The starting design was a helical minibinder of 79 residues, set against a DinB family protein from Balneolaceae. All structures and binding outcomes described here were predicted by computer, and none was measured in an experiment.

Target sequence: MEISPRITDVLELLDPPKGFHPWHGGPSLMGCLRSVDPKAAAWKPAPERNSIWELVLHMAYWKYSVIRHLNPEYPKGFERSPANFPEVPAHYALKDWKADKMLLKEKQKVLVQEIKNFPSEKLDDICPTKKKWTYAQLIVGIAAHDTYHIGQIQILKKLYKELNS

Starting binder sequence: MTEKEEKIALTAEDVVDALEESGDKEKLAKSLKALVESYSPEELKVFEKGIGESKPDPEVLALIKEVAPNLDIEKYIKR

Predicted structure:
Amino acid sequence: MEISPRITDVLELLDPPKGFHPWHGGPSLMGCLRSVDPKAAAWKPAPERNSIWELVLHMAYWKYSVIRHLNPEYPKGFERSPANFPEVPAHYALKDWKADKMLLKEKQKVLVQEIKNFPSEKLDDICPTKKKWTYAQLIVGIAAHDTYHIGQIQILKKLYKELNS
Amino acid sequence: MTEKEEKIALTAEDVVDALEESGDKEKLAKSLKALVESYSPEELKVFEKGIGESKPDPEVLALIKEVAPNLDIEKYIKR
């Protein structure tokens, strides 16, 4: 019952050991959202660009999607709609922002546990989806997805501060 | 809710997240003690609610209660 080095490598990115500074030097998932208030979260640099809040819901959705592929018994139905880029609440209330950050945090915890529980011998099996990804590709992909969007969030935070403070 | 209260609520969430991720929880906990001592009774209520709603891991909750025993967090966790 040993965790594959392939899984250990992915978890170093997705859920690094406490106090660990990952190679890329960037913040953790929840760390990138530190001190972001609802106004900053809802701000868009242009009409066609995503806000931090939209990216939070987008990341939570895709974590849900991978959870479902790794564990088909996980309850069906994502808490927000539509798929991919769920709608940000209209009034930008603190309560709604706190709820959506918690949704992301909870999906992250479930995702990490499902990856840890996933049978290593099945990593190279094709996940039964339209795109024919292996389970390893989904797992590596969702970790890369975090890093990609955390980078976007870091830039949005700086732009908001420079243009709106 | 005022802008100041909003900031305190967000700080509470940030504290929980930082403590859960830290390899040196004791250092952050001492900073928490100083922060809590700076709050008025009204500010403490906002902070307490924020901590409870963040659903801290049991180890982090225990540490917060040890370092800041005057916080009444339990009423927000049970709901």

The binder rested mainly on its first helix. At one end, its Met1, Glu6 and Leu10 gathered around the target's Leu94. Further along, its Asp14 and Glu21 hydrogen-bonded to target loops. The binder's acidic Glu13, Asp17, Glu20, Glu53 and Asp57 formed salt bridges with a row of lysines on a target helix: Lys98, Lys101, Lys105 and Lys109.

## Round 1: E21D

The mutation E21D had a negative predicted effect. In the binder's first helix, Glu21 had hydrogen-bonded to target Ser28 and, backbone to backbone, to target Gly19. Aspartate, with the same charge but one carbon shorter, kept only the Ser28 bond. Losing the backbone link may explain the setback, and the mutation was dropped.

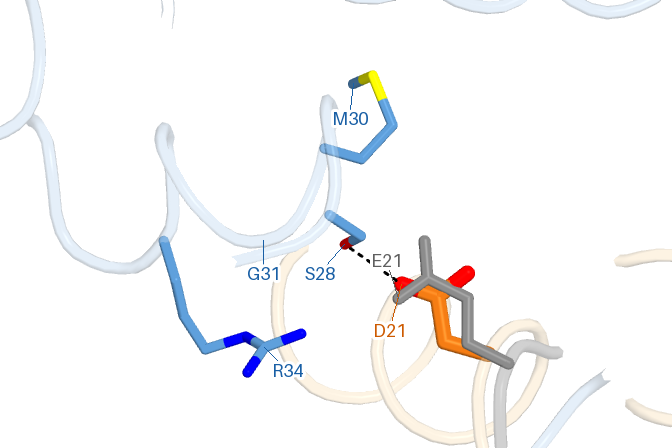
E21D near target Ser28, Met30 and Arg34, with the old side chain in gray, the new one in orange and target residues in blue. Here and below, any dashes link polar atoms that lie close in one sampled model; the text goes by what most predictions agree on, which may be fewer bonds.

## Round 2: D17Q, A18R, E53V

Together, D17Q, A18R and E53V had a strongly negative predicted effect. Binder Asp17 and Glu53 had paired with target Lys105 and Lys98, while binder Ala18 had no stable contact. The variant could not be placed reliably on the target. Removing two acids and adding an arginine probably suited the lysine-rich surface poorly.

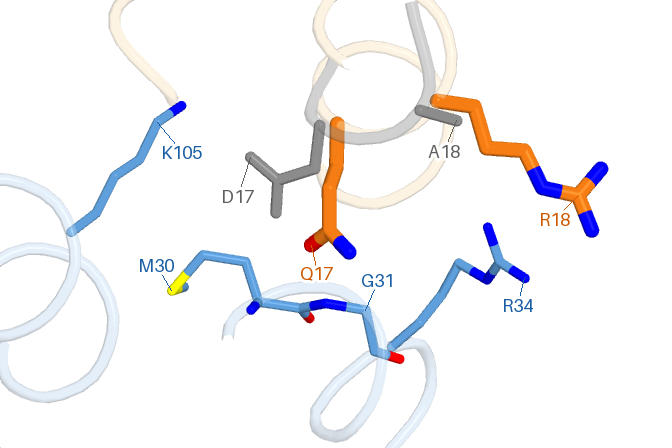
D17Q and A18R beside target Met30, Arg34 and Lys105.

## Round 3: E6V, E20W, E21Y

The predicted effect of E6V, E20W and E21Y was also strongly negative. Valine removed a binder acid that lay close to the like-charged target Asp37, but the aromatic rings replaced side chains that had bonded to target Lys105 and Ser28. With no dependable model of the complex, lost polar contacts and added bulk both remained possible causes.

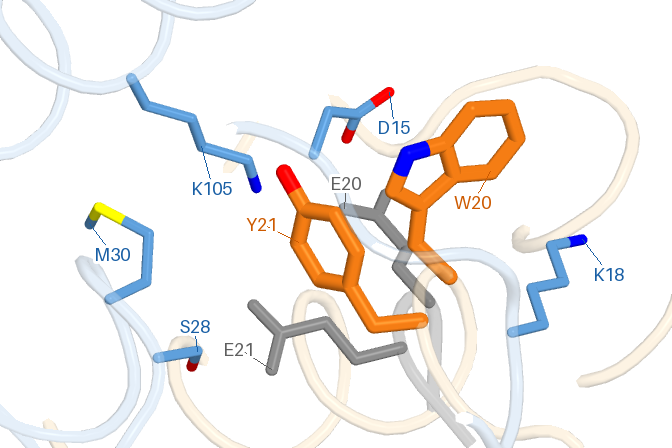
E21Y and E20W with target Lys18, Ser28, Met30 and Lys105.

## Round 4: L10F, K25F, E53A

Combining L10F, K25F and E53A produced a large negative predicted effect. Binder Leu10 had nestled against target Asp37 and Leu94, and Lys25, in the binder's second helix, had grazed target Lys18. The new binding position was uncertain, but alanine could not have preserved the salt bridge from Glu53 to target Lys98.

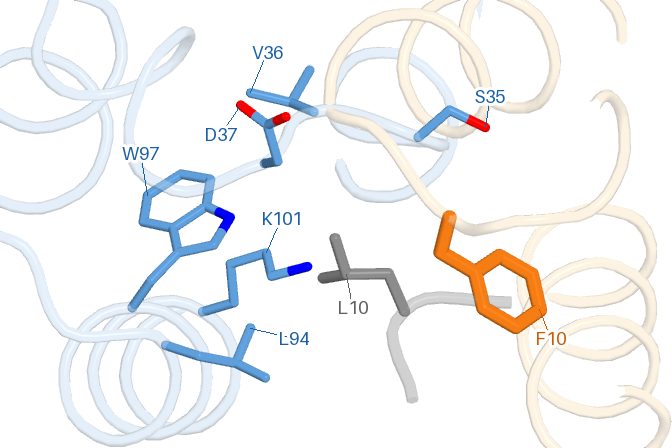
L10F overlaid on the earlier design's pose, near target Asp37, Leu94 and Trp97.

## Round 5: E6P, L10I, G23K

For E6P, L10I and G23K, the predicted effect was sharply negative. Binder Glu6 and Leu10 had both leaned on target Leu94, and the binder's loop residue Gly23 had brushed target Lys18 and Gly19. No clear arrangement emerged afterward. Proline and the beta-branched isoleucine may have unsettled the first helix, while the added lysine may have been repelled by Lys18.

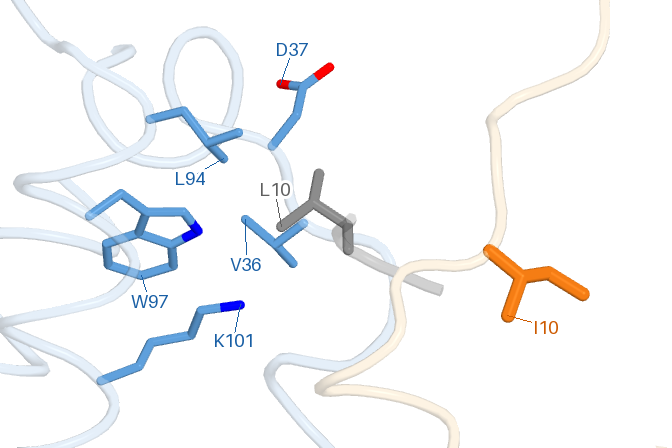
L10I superimposed on the earlier design's pose, with target Val36, Asp37 and Leu94.

## Round 6: V16A, D17S, S54A

V16A, D17S and S54A gave a strongly negative prediction. Binder Val16 and Ser54 had made only glancing contact with target Lys105, Ser54 also with target Met102, whereas Asp17 had formed a salt bridge to that lysine. Trimming these neighbors together plausibly weakened the hold on Lys105, although the resulting complex was too uncertain to confirm it.

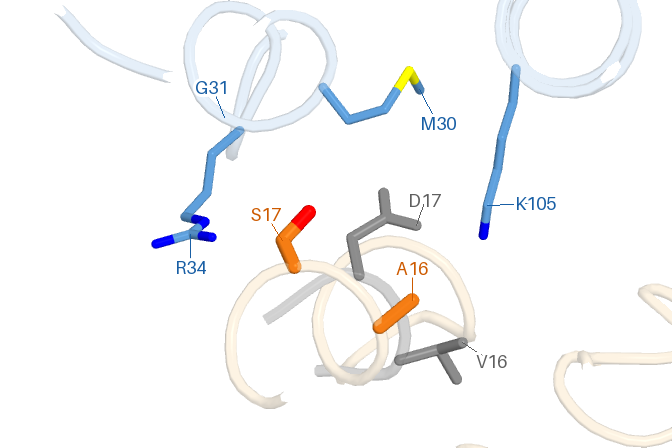
D17S and V16A laid onto the earlier design's pose, beside target Met30, Arg34 and Lys105.

## Round 7: D17N

On its own, D17N had a large negative predicted effect. Asparagine is about the size of aspartate but neutral, so it could not form the salt bridge to target Lys105, and the binder no longer had a well-defined position. This suggested that the starting design depended on that charge.

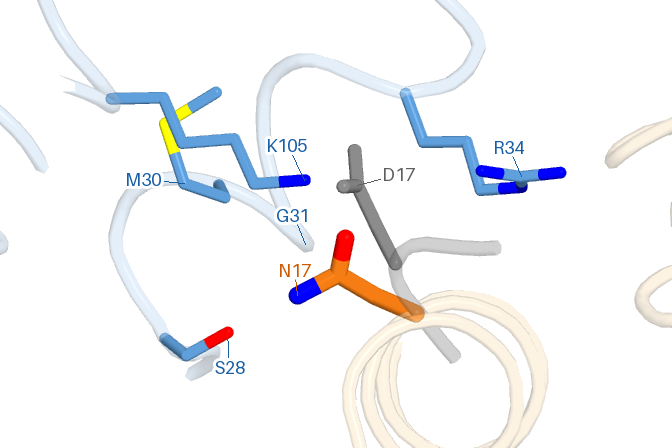
D17N among target Ser28, Met30, Arg34 and Lys105.

## Round 8: V60P

The prediction for V60P was strongly negative. Val60 sat in the binder's fourth helix with no lasting target contact, yet the variant could not be docked with confidence. Contacts did not explain this. Proline lacks the backbone hydrogen that a helix uses for bonding, so it may have disturbed the fold.

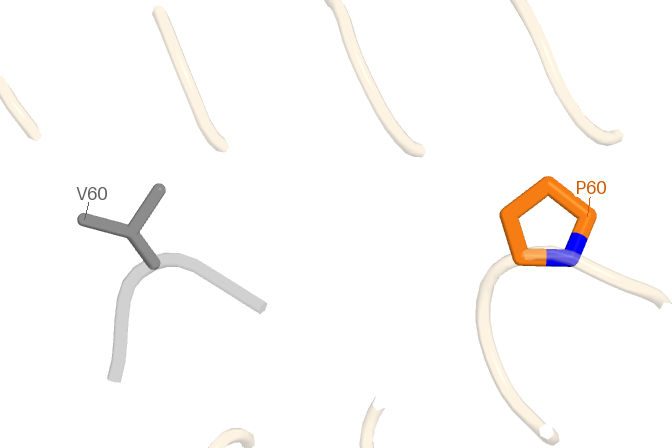
V60P overlaid on the earlier design's pose, with no target residue near enough to draw.

## Round 9: E6K, L10Y, A18M

Introducing E6K, L10Y and A18M had a heavily negative predicted effect. In principle, lysine at binder position 6 could have attracted target Asp37, but no trustworthy complex emerged to show it. Tyrosine may have been too bulky where Leu10 had met target Asp37 and Leu94, though its role could not be separated from the others.

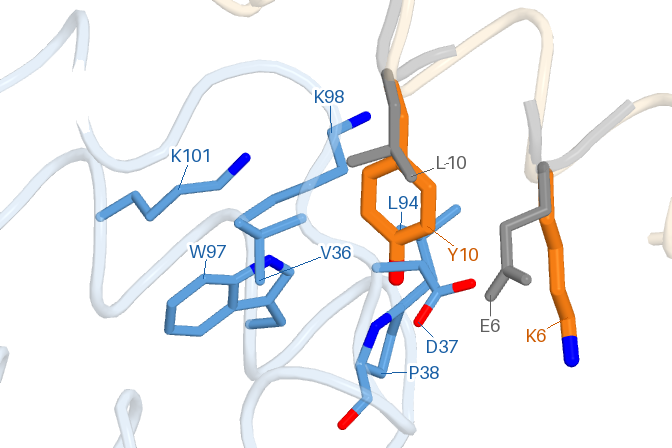
L10Y and E6K placed on the earlier design's pose, near target Asp37, Leu94 and Lys98.

## Round 10: E6L, D14Y, A18N

With E6L, D14Y and A18N, the predicted effect was negative. Binder Asp14 had lain against target Arg34 and hydrogen-bonded to both the backbone and side chain of target Ser35. A large tyrosine was unlikely to reproduce that close polar fit, whatever the new leucine offered target Leu94. The variant's own contacts were unresolved.

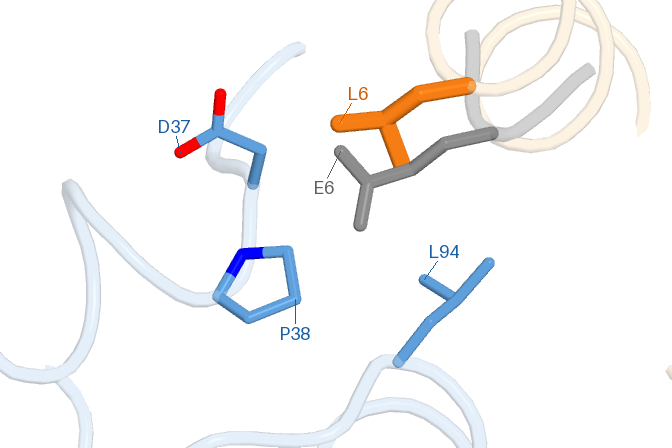
E6L next to target Asp37, Pro38 and Leu94.

## Round 11: M1Y, D14L, E21N

M1Y, D14L and E21N proved strongly negative in the prediction. They altered the binder's contact from Met1 to target Leu94, along with the acids bonded to target Ser35 and Ser28. Leucine's side chain cannot hydrogen-bond, which may be one reason the binder found no convincing position.

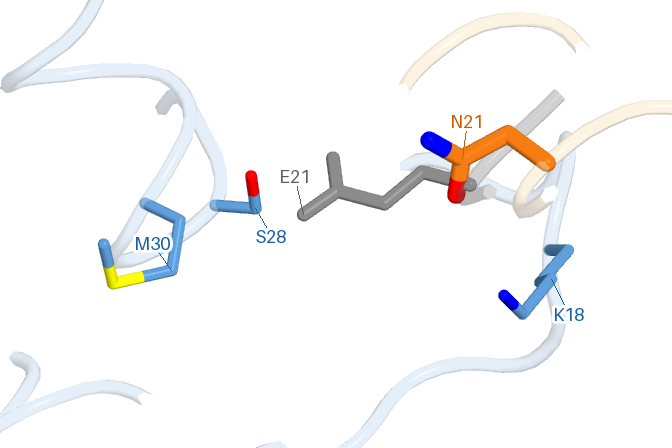
E21N with target Lys18, Ser28 and Met30.

## Round 12: E3M, L10F, D14N

The set E3M, L10F and D14N had a large negative predicted effect. Binder Glu3 had made no consistent contact, so the likelier causes were the bigger ring near target Leu94 and the altered hydrogen bonding near target Ser35. The modelled placement was too doubtful to distinguish them.

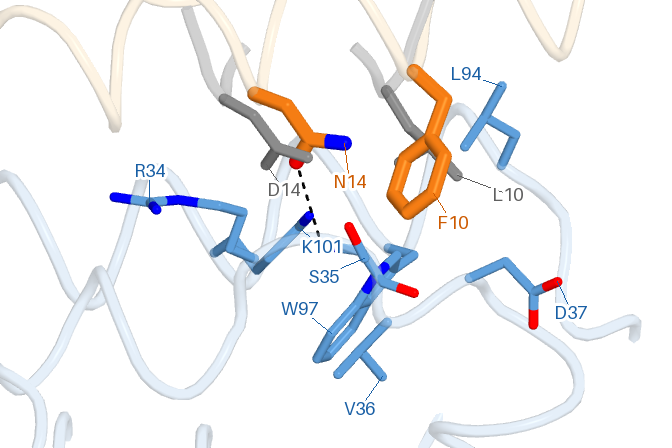
L10F and D14N facing target Arg34, Ser35, Asp37 and Leu94.

## Round 13: L10I, V16D, D57V

For L10I, V16D and D57V, the predicted effect was again strongly negative. Valine removed the salt bridge from the binder's loop residue Asp57 to target Lys109, and isoleucine reshaped the side chain facing target Leu94. A new acid near target Lys105 evidently did not compensate, and the complex was poorly defined. The starting sequence remained the best design so far.

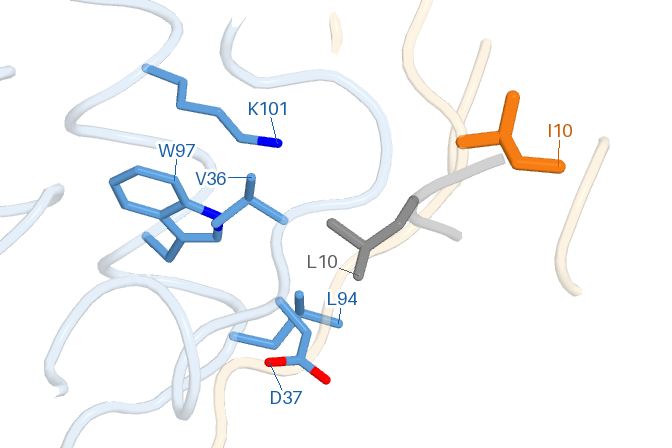
L10I set onto the earlier design's pose, beside target Asp37, Leu94 and Trp97.

## Round 14: S54G

S54G had a positive predicted effect. In the binder's third helix, Ser54 had only skimmed target Met102 and Lys105, whereas Gly54 hydrogen-bonded to Lys105 through its backbone. Elsewhere, binder Glu20 gained a salt bridge to target Lys109, and binder Met1 lost contact with target Leu94. Removing the side chain may have let the binder settle more favorably against the target helix. This variant became the best design so far.

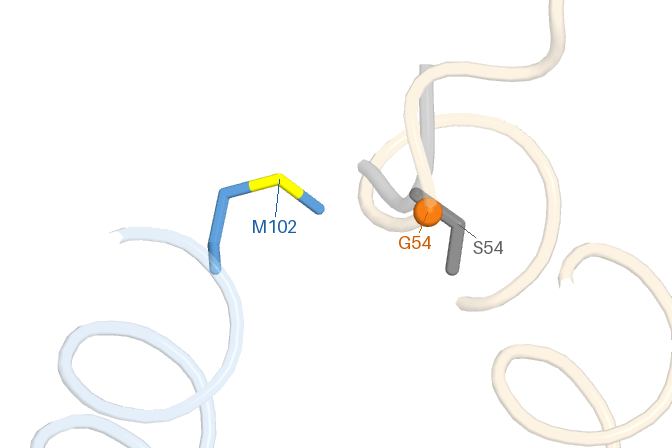
S54G beside target Met102.

## Round 15: E13M, D17N, E21D

Added to the Gly54 design, E13M, D17N and E21D had a strongly positive predicted effect. Binder Met13 gave up salt bridges to target Lys98 and Lys101, but stayed against Lys98 and reached target Met102. A flexible, nonpolar methionine suits both another methionine and the hydrocarbon stem of a lysine. Binder Asn17 kept a contact with target Met30 that Asp17 had by then acquired, and exchanged the Lys105 salt bridge for a hydrogen bond. Binder Asp21 held on to both target Gly19 and Ser28, while Glu20 lost its bridge to Lys109.

D17N and E21D had each been unfavorable alone in the starting design. The new packing may have outweighed their costs, or Gly54 and Met13 may have changed how they fitted, so no single mutation could take the credit. All three were carried forward.

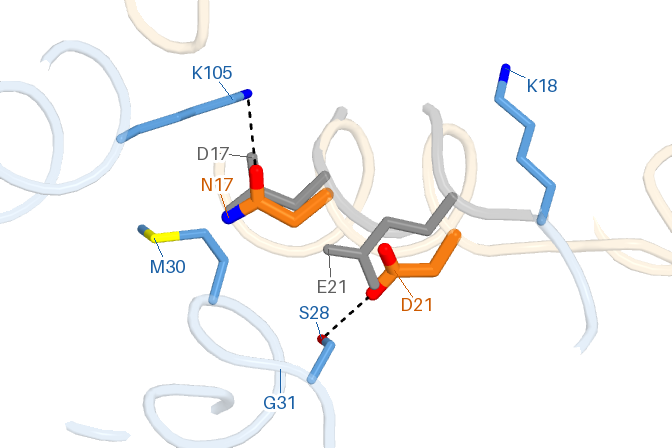
E21D and D17N near target Ser28, Met30 and Lys105.

## Round 16: E20L

The predicted effect of E20L was strongly negative. Binder Glu20 had supplied the remaining salt bridge to target Lys105, and with leucine there the binder could no longer be positioned reliably. With position 17 now neutral, this acid was probably needed to balance the lysine. Glu20 was retained.

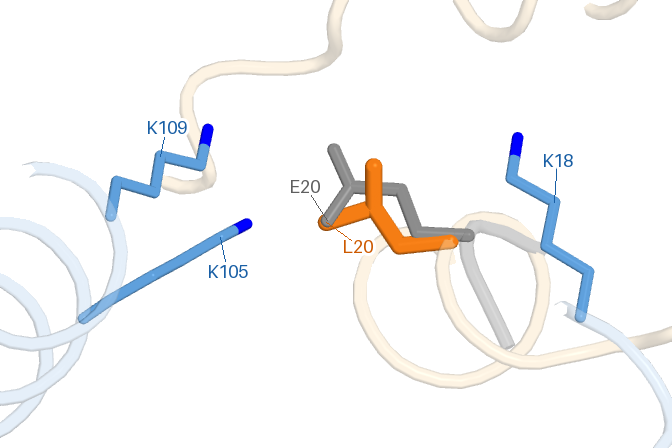
E20L overlaid on the earlier design's pose, with target Lys18, Lys105 and Lys109.

## Round 17: V15I, G54S, K55F

V15I, G54S and K55F together had a large negative predicted effect. Binder position 15 still had no regular target contact, and the restored Ser54 kept the backbone bond to target Lys105, so that bond did not require glycine. Binder Phe55 lay against target Met102, as Lys55 had, and added a backbone hydrogen bond to target Lys109, while binder Met13 gained contact with target Lys101. These contacts did not account for the decline, and the mutations were discarded.

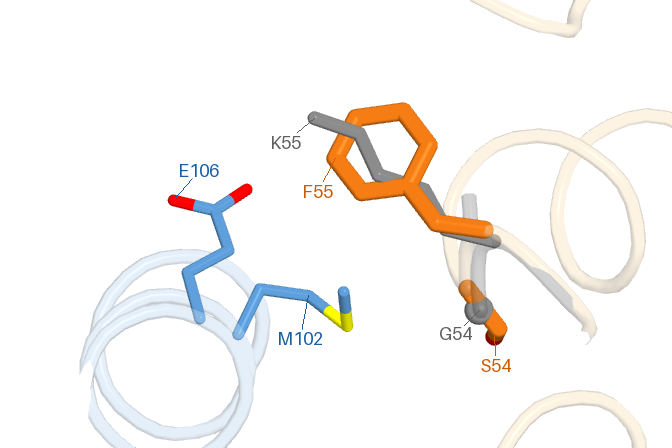
K55F and G54S near target Met102 and Glu106.

## The resulting design

The best design overall came from round 15 and carried E13M, D17N, E21D and S54G. Its predicted binding was far better than that of the start, and its interface was modelled with confidence.

Final binder sequence: MTEKEEKIALTAMDVVNALEDSGDKEKLAKSLKALVESYSPEELKVFEKGIGEGKPDPEVLALIKEVAPNLDIEKYIKR

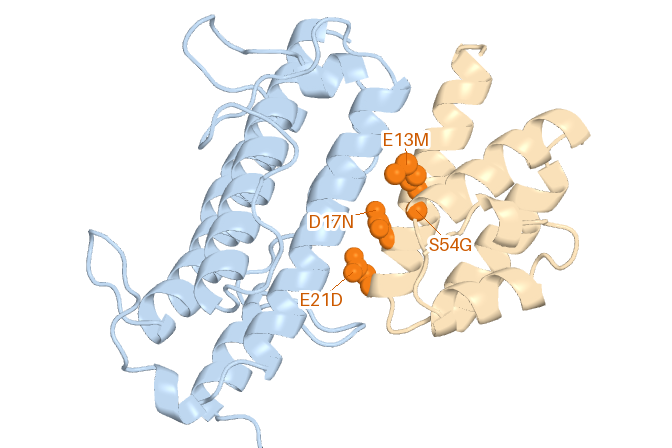
The whole final complex, with the target in pale blue, the binder in pale orange and the side chains that differ from the start as orange spheres.

The predictions favored a binder whose first helix carried most of the interface, with leucine at position 10 against target Asp37 and Leu94, and methionine at 13 against target Lys98 and Met102. Short polar side chains completed that face: Asp14 at target Arg34 and Ser35, Asn17 at target Met30 and Lys105, and Asp21 at target Gly19 and Ser28. The choices at 13, 17 and 21 were favored as a set, alongside glycine at 54. Acids at binder positions 20 and 53 paired with target Lys105 and Lys98, with the more direct evidence for Glu20.

The predictions argued against proline at binder position 60 and against removing an acid facing target Lys105 without other changes. Every variant that replaced binder Leu10, Asp14 or Glu53, or introduced an aromatic ring, also fared worse, although those mutations always came with others. Overall, the modelled target preferred compact polar groups at its loops and, along its lysine-rich helix, acids combined with modest nonpolar packing.